# Mutating a minibinder against a BolA family regulator

The target is a BolA family transcriptional regulator from Fastidiosibacteraceae.

Target sequence: MNTLEKEIIDKLEKAFSPSTLELIDETHKHQKHKQFQAGKSHFKLRIASEQLSSLSTLKAHQAIYTCLGELMQTQIHALSIQIDKS

Starting binder: QQQQQQQPQAQAERKEAELKRLLRYILRAHAGDPHGEKELRRIKREYEEELRRIRAAAARAEQQQQ

Structure prediction before any mutation:
């Protein structure tokens, strides 16, 4: 698990204390395109927490993107999110 | 006498623009994930509900200024 993945997981654990947290690097699924941007990653996140479950799905996405902050602009090309019930 | 002038329509426009940018990003980030369609439908429905709330709040604020 690389440094970026550790930082993402640490931020999410601190903010949401999730009961489930799975981060999957899916960057390889996007390498087929001629316009693939090297150096940025595509992730899928599965997460469950009481805090996120109390929000609407839209607000939960917003909270996660806000939590990750600058990573969303500098190192994460795309982050798809699946919010499970805790 | 209160001199605090809020521009309810301008504030509503800013909130709507922020919400639209959020929705665009969510749609792009989930594009290619076949498991995300149910979640995207829920998010689109919630987006429209929030738009209605923003517009209703702006309308109430304008009414109070008359």
């Amino acid at each position: 698990m690389n440094t970026l993945e550790k930082e993402i997981i640490d931020k999410l654990e601190k903010a949401f204390s999730p009961s489930t947290l799975e981060l999957i690097d899916e960057t390889h699924k996007h390498q087929k395109h001629k316009q693939f941007q090297a150096g940025k990653s595509h992730f899928k996140l599965r997460i469950a927490s009481e805090q996120l479950s109390s929000l609407s799905t839209l607000k939960a996405h917003q909270a996660i993107y806000t939590c990750l902050g600058e990573l969303m602009q500098t190192q994460i090309h795309a982050l798809s999110i699946q919010i499970d019930k805790s | 006498q209160q001199q605090q002038q809020q521009q309810p329509q301008a504030q509503a426009e800013r909130k709507e623009a922020e919400l639209k940018r959020l929705l665009r990003y969510i749609l792009r980030a989930h594009a290619g994930d076949p498991h995300g369609e149910k979640e995207l439908r829920r998010i689109k429905r919630e987006y429209e509900e929030e738009l209605r709330r923003i517009r209703a709040a702006a309308a109430r604020a304008e009414q109070q200024q008359q």

Every structure and binding outcome here comes from computation rather than experiment.

## E46M

With E46M, predicted binding weakens sharply. In the starting design, our first parent, E46 on the binder's second helix hydrogen-bonds to the backbone of target T57 and L58. They begin a helix, where exposed amides suit a carboxylate. Methionine is a poor partner for them, which may explain why the variant has no reliable binding pose.

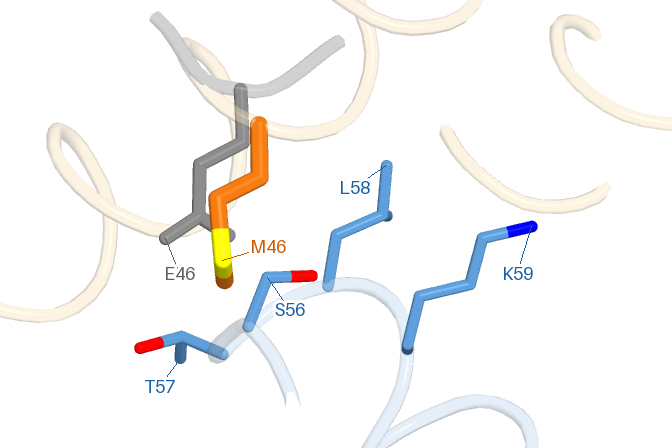
E46M overlaid on the parent's pose, with the old side chain gray, the new one orange and target S56, T57, L58 and K59 blue. These views use one predicted model apiece and draw its polar contacts as dashes; the text follows the consensus of the predictions, so the two can differ.

## L22W, H30F and I43S

Introduced into the parent, L22W, H30F and I43S produce a large loss in predicted binding. Binder L22 originally rests against target L58, Q62 and Y65, H30 hydrogen-bonds to target H61 and I81, and I43 touches target T57. The variant cannot be placed confidently, and crowding, lost bonds or lost packing could each contribute.

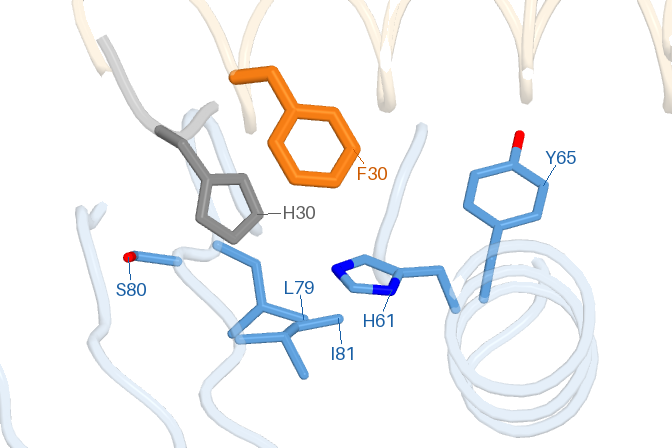
H30F beside target H61, Y65, S80 and I81.

## Y25F

Per the model, binding after Y25F moves downward. Either ring, projecting from the binder's first helix, lies against target Y65 and M72, but only tyrosine bonds to the backbone of target L79. The missing hydroxyl is the likely cost.

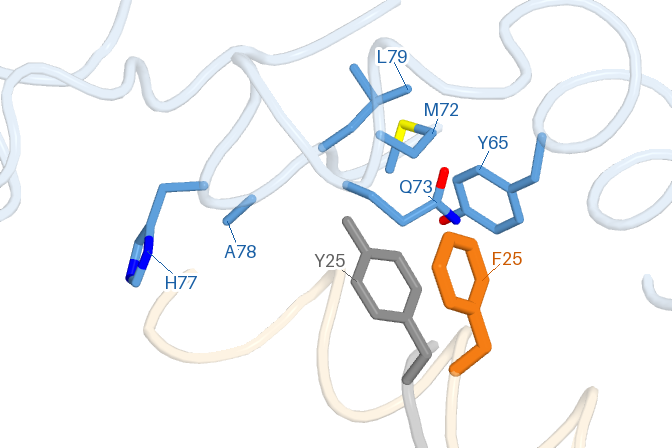
Y25F with target Y65, M72 and L79.

## I26R, A29K and E46Y

In the I26R, A29K and E46Y variant, the binder's modelled hold is much weaker, and no convincing pose emerges. Two positive charges arrive on the first helix, one replacing the isoleucine that sat against target H61 and Y65. The binder also gives up the E46 carboxylate, so the blame cannot be divided.

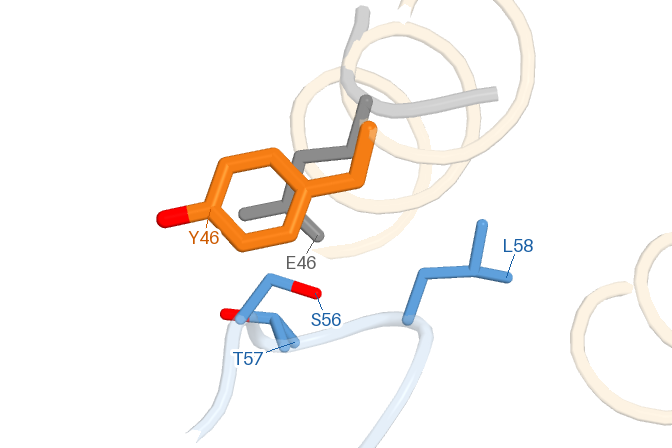
E46Y overlaid on the parent's pose near target S56, T57 and L58.

## A29Y, E39Y and E46Q

Against the parent, A29Y, E39Y and E46Q are predicted to make a far poorer binder. Binder Y29 gains a hydrogen bond to the target backbone at M72, binder Y39 gains one at I81, and Q46 keeps the bonds to target T57 and L58. These contacts look favorable and do not explain the loss.

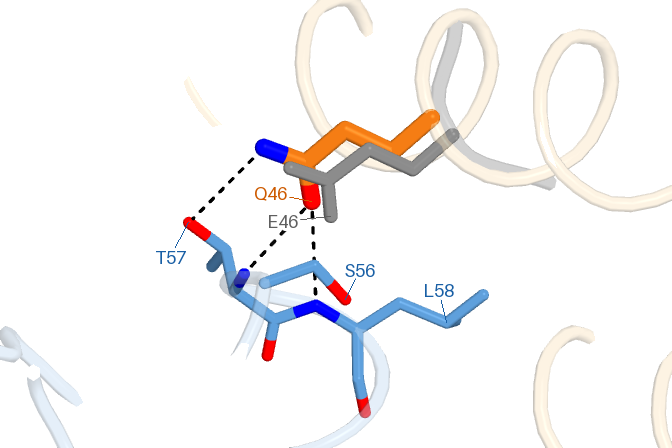
E46Q beside target S56, T57 and L58.

## I26A

With I26A, predicted binding weakens. Isoleucine covers target H61 and Y65, whereas alanine only grazes Y65, and binder H30 loses its bond to target I81. In this parent, the smaller side chain probably leaves the interface underfilled.

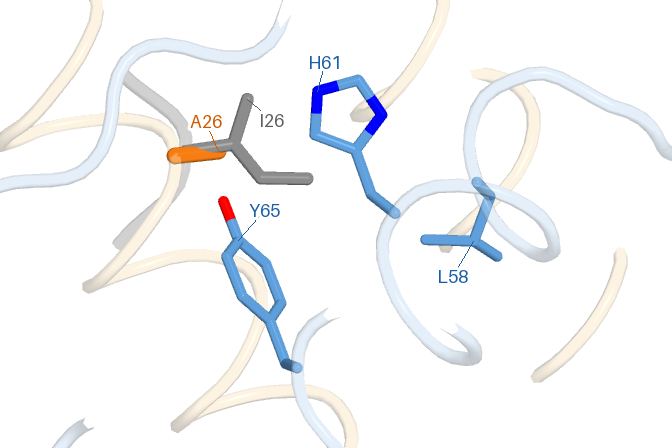
I26A facing target L58, H61 and Y65.

## Y25M and E46N

Introduced together, Y25M and E46N produce a loss in computed binding. Binder N46 still bonds to the backbone of target T57 and L58. M25 keeps contact with target Y65 but loses M72 and the L79 bond. That echoes Y25F, though removing the charge at position 46 may matter too.

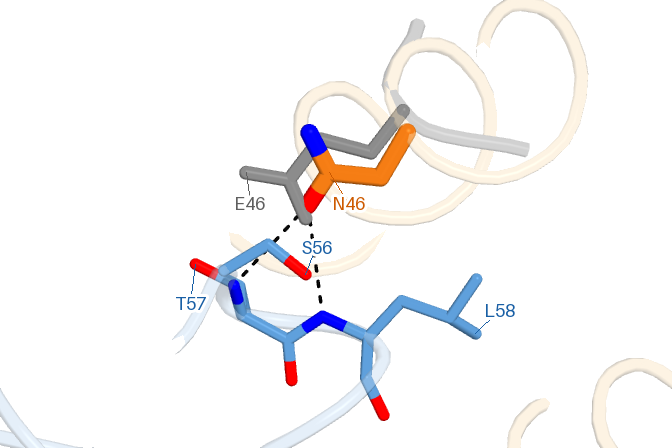
E46N next to target S56, T57 and L58.

## E39L

Per the model, binding after E39L moves upward, and this variant becomes the parent. On the binder's second helix, glutamate leaned on target T57, while leucine meets target H61. A nonpolar side chain is plausibly easier to bury beside that ring. The gain comes even though binder H30 loses its bond to target I81.

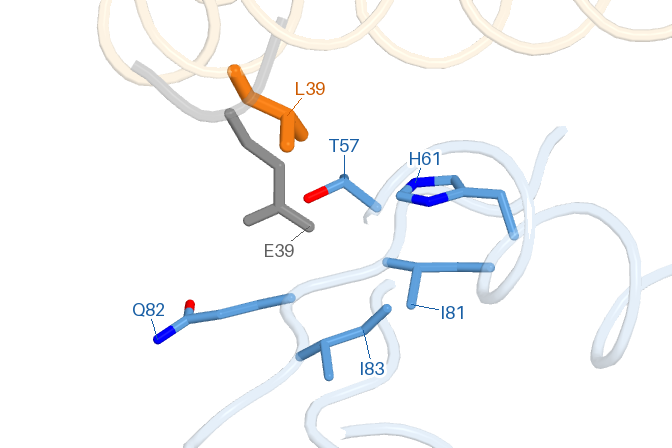
E39L with target T57, H61 and I81.

## I43H, E46F and Y47L

In the I43H, E46F and Y47L variant, the predicted hold is far weaker. In the parent, binder I43 sits against target T57 and H61, E46 bonds to the target backbone, and Y47 skims target L58. The variant has no dependable pose, as with earlier bulky replacements of E46, but the three effects are not separated.

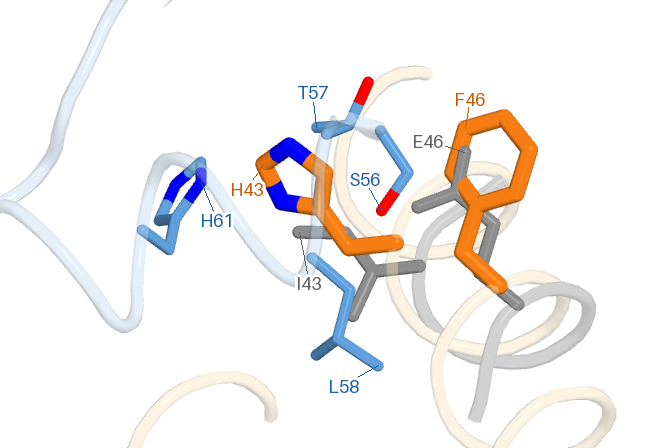
E46F and I43H overlaid on the parent's pose near target S56, T57, L58 and H61.

## A29I, R42L and E46S

Against the parent, A29I, R42L and E46S are expected to leave a much poorer binder, with no trustworthy pose. Binder A29 lay against target L79 and S80, where a branched side chain may not fit. R42 and E46 both touched target T57, and serine may be too short to reproduce the glutamate's bonds.

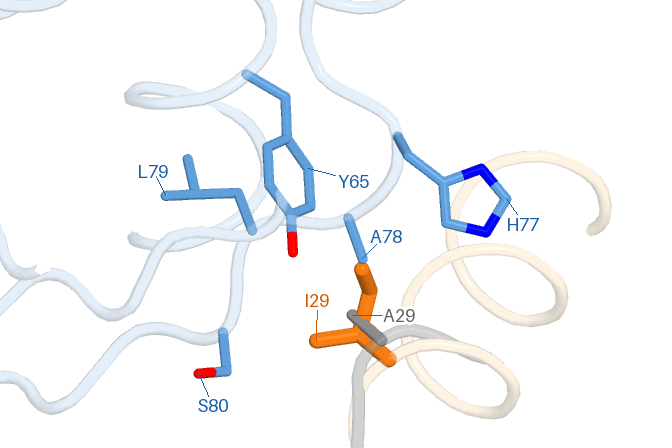
A29I overlaid on the parent's pose beside target A78, L79 and S80.

## L22V and H30Y

With L22V and H30Y, predicted binding improves, and both mutations carry forward. Binder Y30 stays against target S80 and restores the backbone bond to I81, probably thanks to its longer reach. The smaller V22 keeps target Q62 and Y65 but releases L58, while binder R28 picks up target H77. Either mutation could account for the gain.

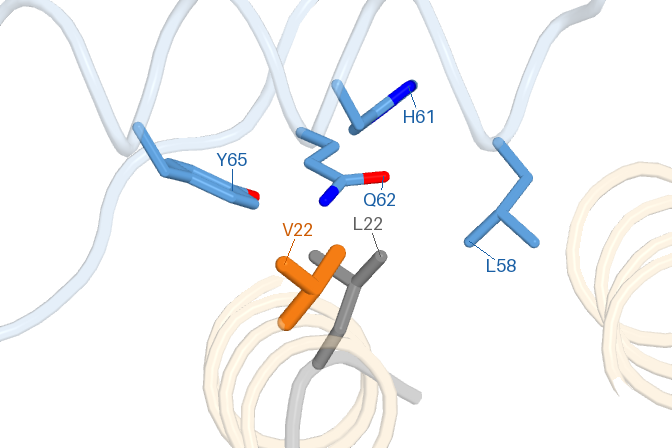
L22V among target L58, H61, Q62 and Y65.

## L19F and Y30F

Introduced into the new parent, L19F and Y30F produce a loss in modelled binding. Binder L19 touched target L58, but F19 finds no lasting contact. F30 remains on target S80 but lacks the hydroxyl to bond with I81. A salt bridge from binder E50 to target K59 also disappears, so several losses may add up.

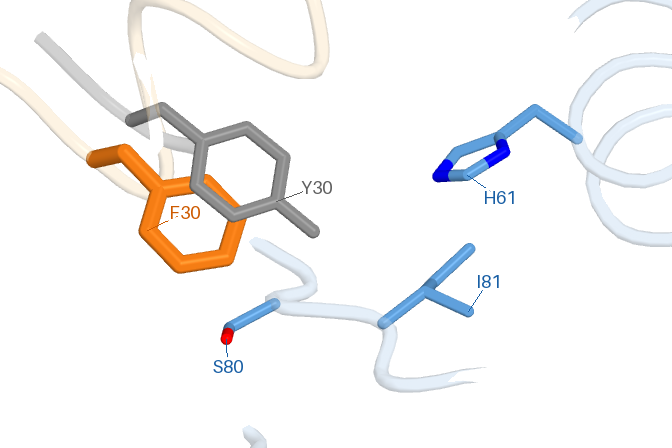
Y30F beside target H61, S80 and I81.

## R21Q

Per the model, binding after R21Q moves neither up nor down to any clear degree, and the parent stays. This first-helix arginine only brushes target Q73, and glutamine makes no consistent contact, so there seems to be little to lose.

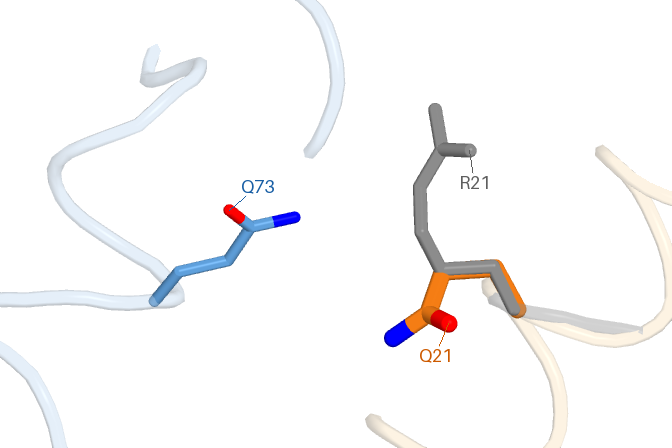
R21Q near target Q73.

## V22A, I26A and G36K

In the V22A, I26A and G36K variant, the binder's predicted hold is stronger, and all three mutations are kept. Binder A22 still touches target Q62 and Y65, the backbone of A26 hydrogen-bonds to target Y65, and Y30 gains packing against target H61. K36, in the binder's loop, only grazes target S80.

I26A was harmful alone in the starting design, so context evidently matters. Shrinking positions 22 and 26 together may let the helix settle closer, though no variant isolates that effect.

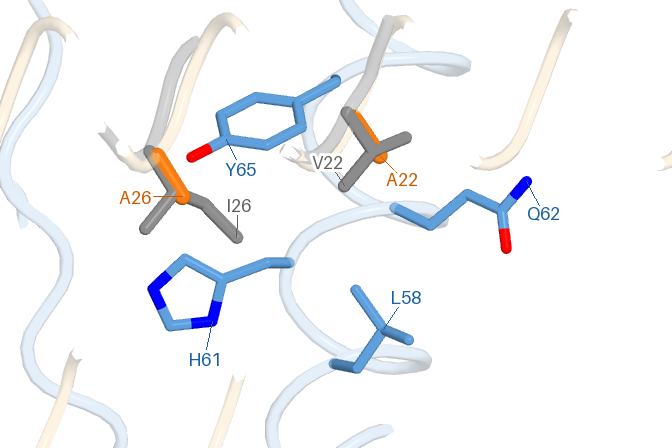
V22A and I26A facing target L58, H61, Q62 and Y65.

## A22L, A29G and Y30F

Against this parent, A22L, A29G and Y30F are predicted to give a far poorer binder. Binder L22 regains target L58, but binder L19 loses it. F30 still fits against target H61, S80 and I81, yet forfeits the tyrosine's hydrogen bonds. Glycine adds no contact and may also destabilize the helix.

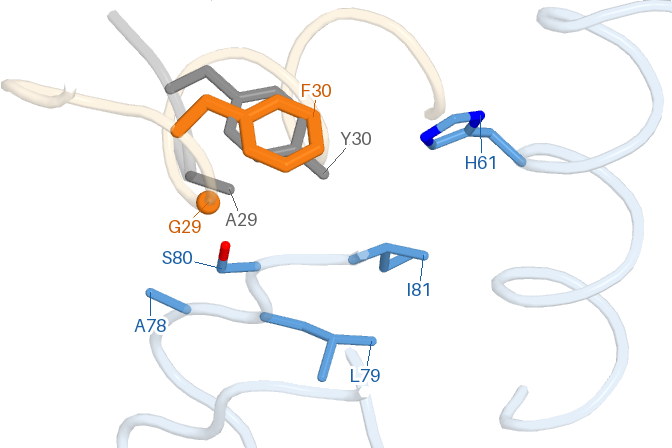
Y30F and A29G with target H61, A78, L79, S80 and I81.

## Q6M and K20R

With Q6M and K20R, predicted binding holds about steady, and neither is kept. Binder position 6 lies in the N-terminal tail and position 20 on the first helix. Neither engages the target consistently, before or after.

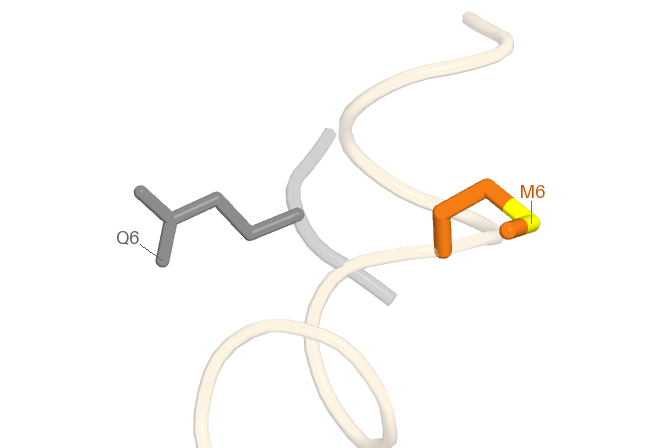
Q6M with the parent overlaid on the variant's pose and no target residue close enough to draw.

## R28Q and A29L

Introduced into the parent, R28Q and A29L produce a large loss in predicted binding. Binder R28 rested on target H77 and bonded to its backbone, and glutamine does neither. L29 reaches target A78 and L79, but binder A26 loses its bond to target Y65, and Y30 leaves target S80. The leucine may be wedging the helix away.

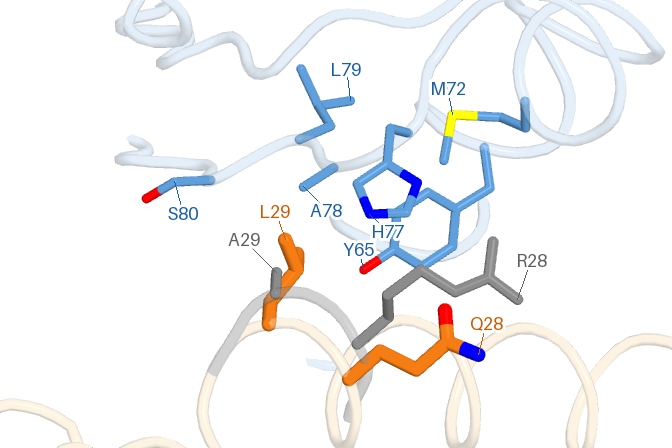
A29L and R28Q near target Y65, H77, A78, L79 and S80.

## The final design

The best design combines L22A, I26A, H30Y, G36K and E39L, and is predicted to bind far better than the start, with a confidently modelled interface.

Final binder: QQQQQQQPQAQAERKEAELKRALRYALRAYAGDPHKEKLLRRIKREYEEELRRIRAAAARAEQQQQ

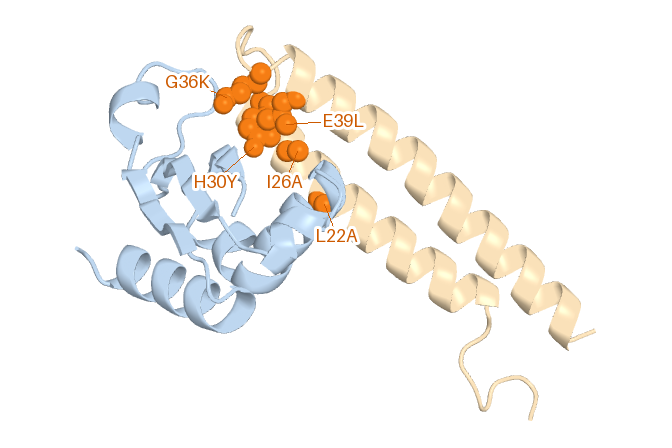
The final complex, with the target pale blue, the binder pale orange and side chains that differ from the start as orange spheres.

## What this target wants

The predictions favor a binder that hydrogen-bonds to the target's exposed backbone: glutamate at binder position 46 for target T57 and L58, tyrosine at 30 for target I81, and arginine at 28 for target H77. Tyrosine also beats phenylalanine at 25, beside target Y65 and M72, although its bond to L79 is absent from the final model.

Around these, the favored design sets binder L19 against target L58 and I43 against target T57 and H61, and pairs E50 with target K59. Leucine is preferred to glutamate at 39. Alanine suits 22 and 26 together in a binder that also carries Y30, K36 and L39.

The predictions discourage replacing E46, removing either tyrosine's hydroxyl, or shrinking 26 alone. Alanine also looks safest at 29, though every replacement there came with other mutations. Added contacts are no guarantee of a predicted gain.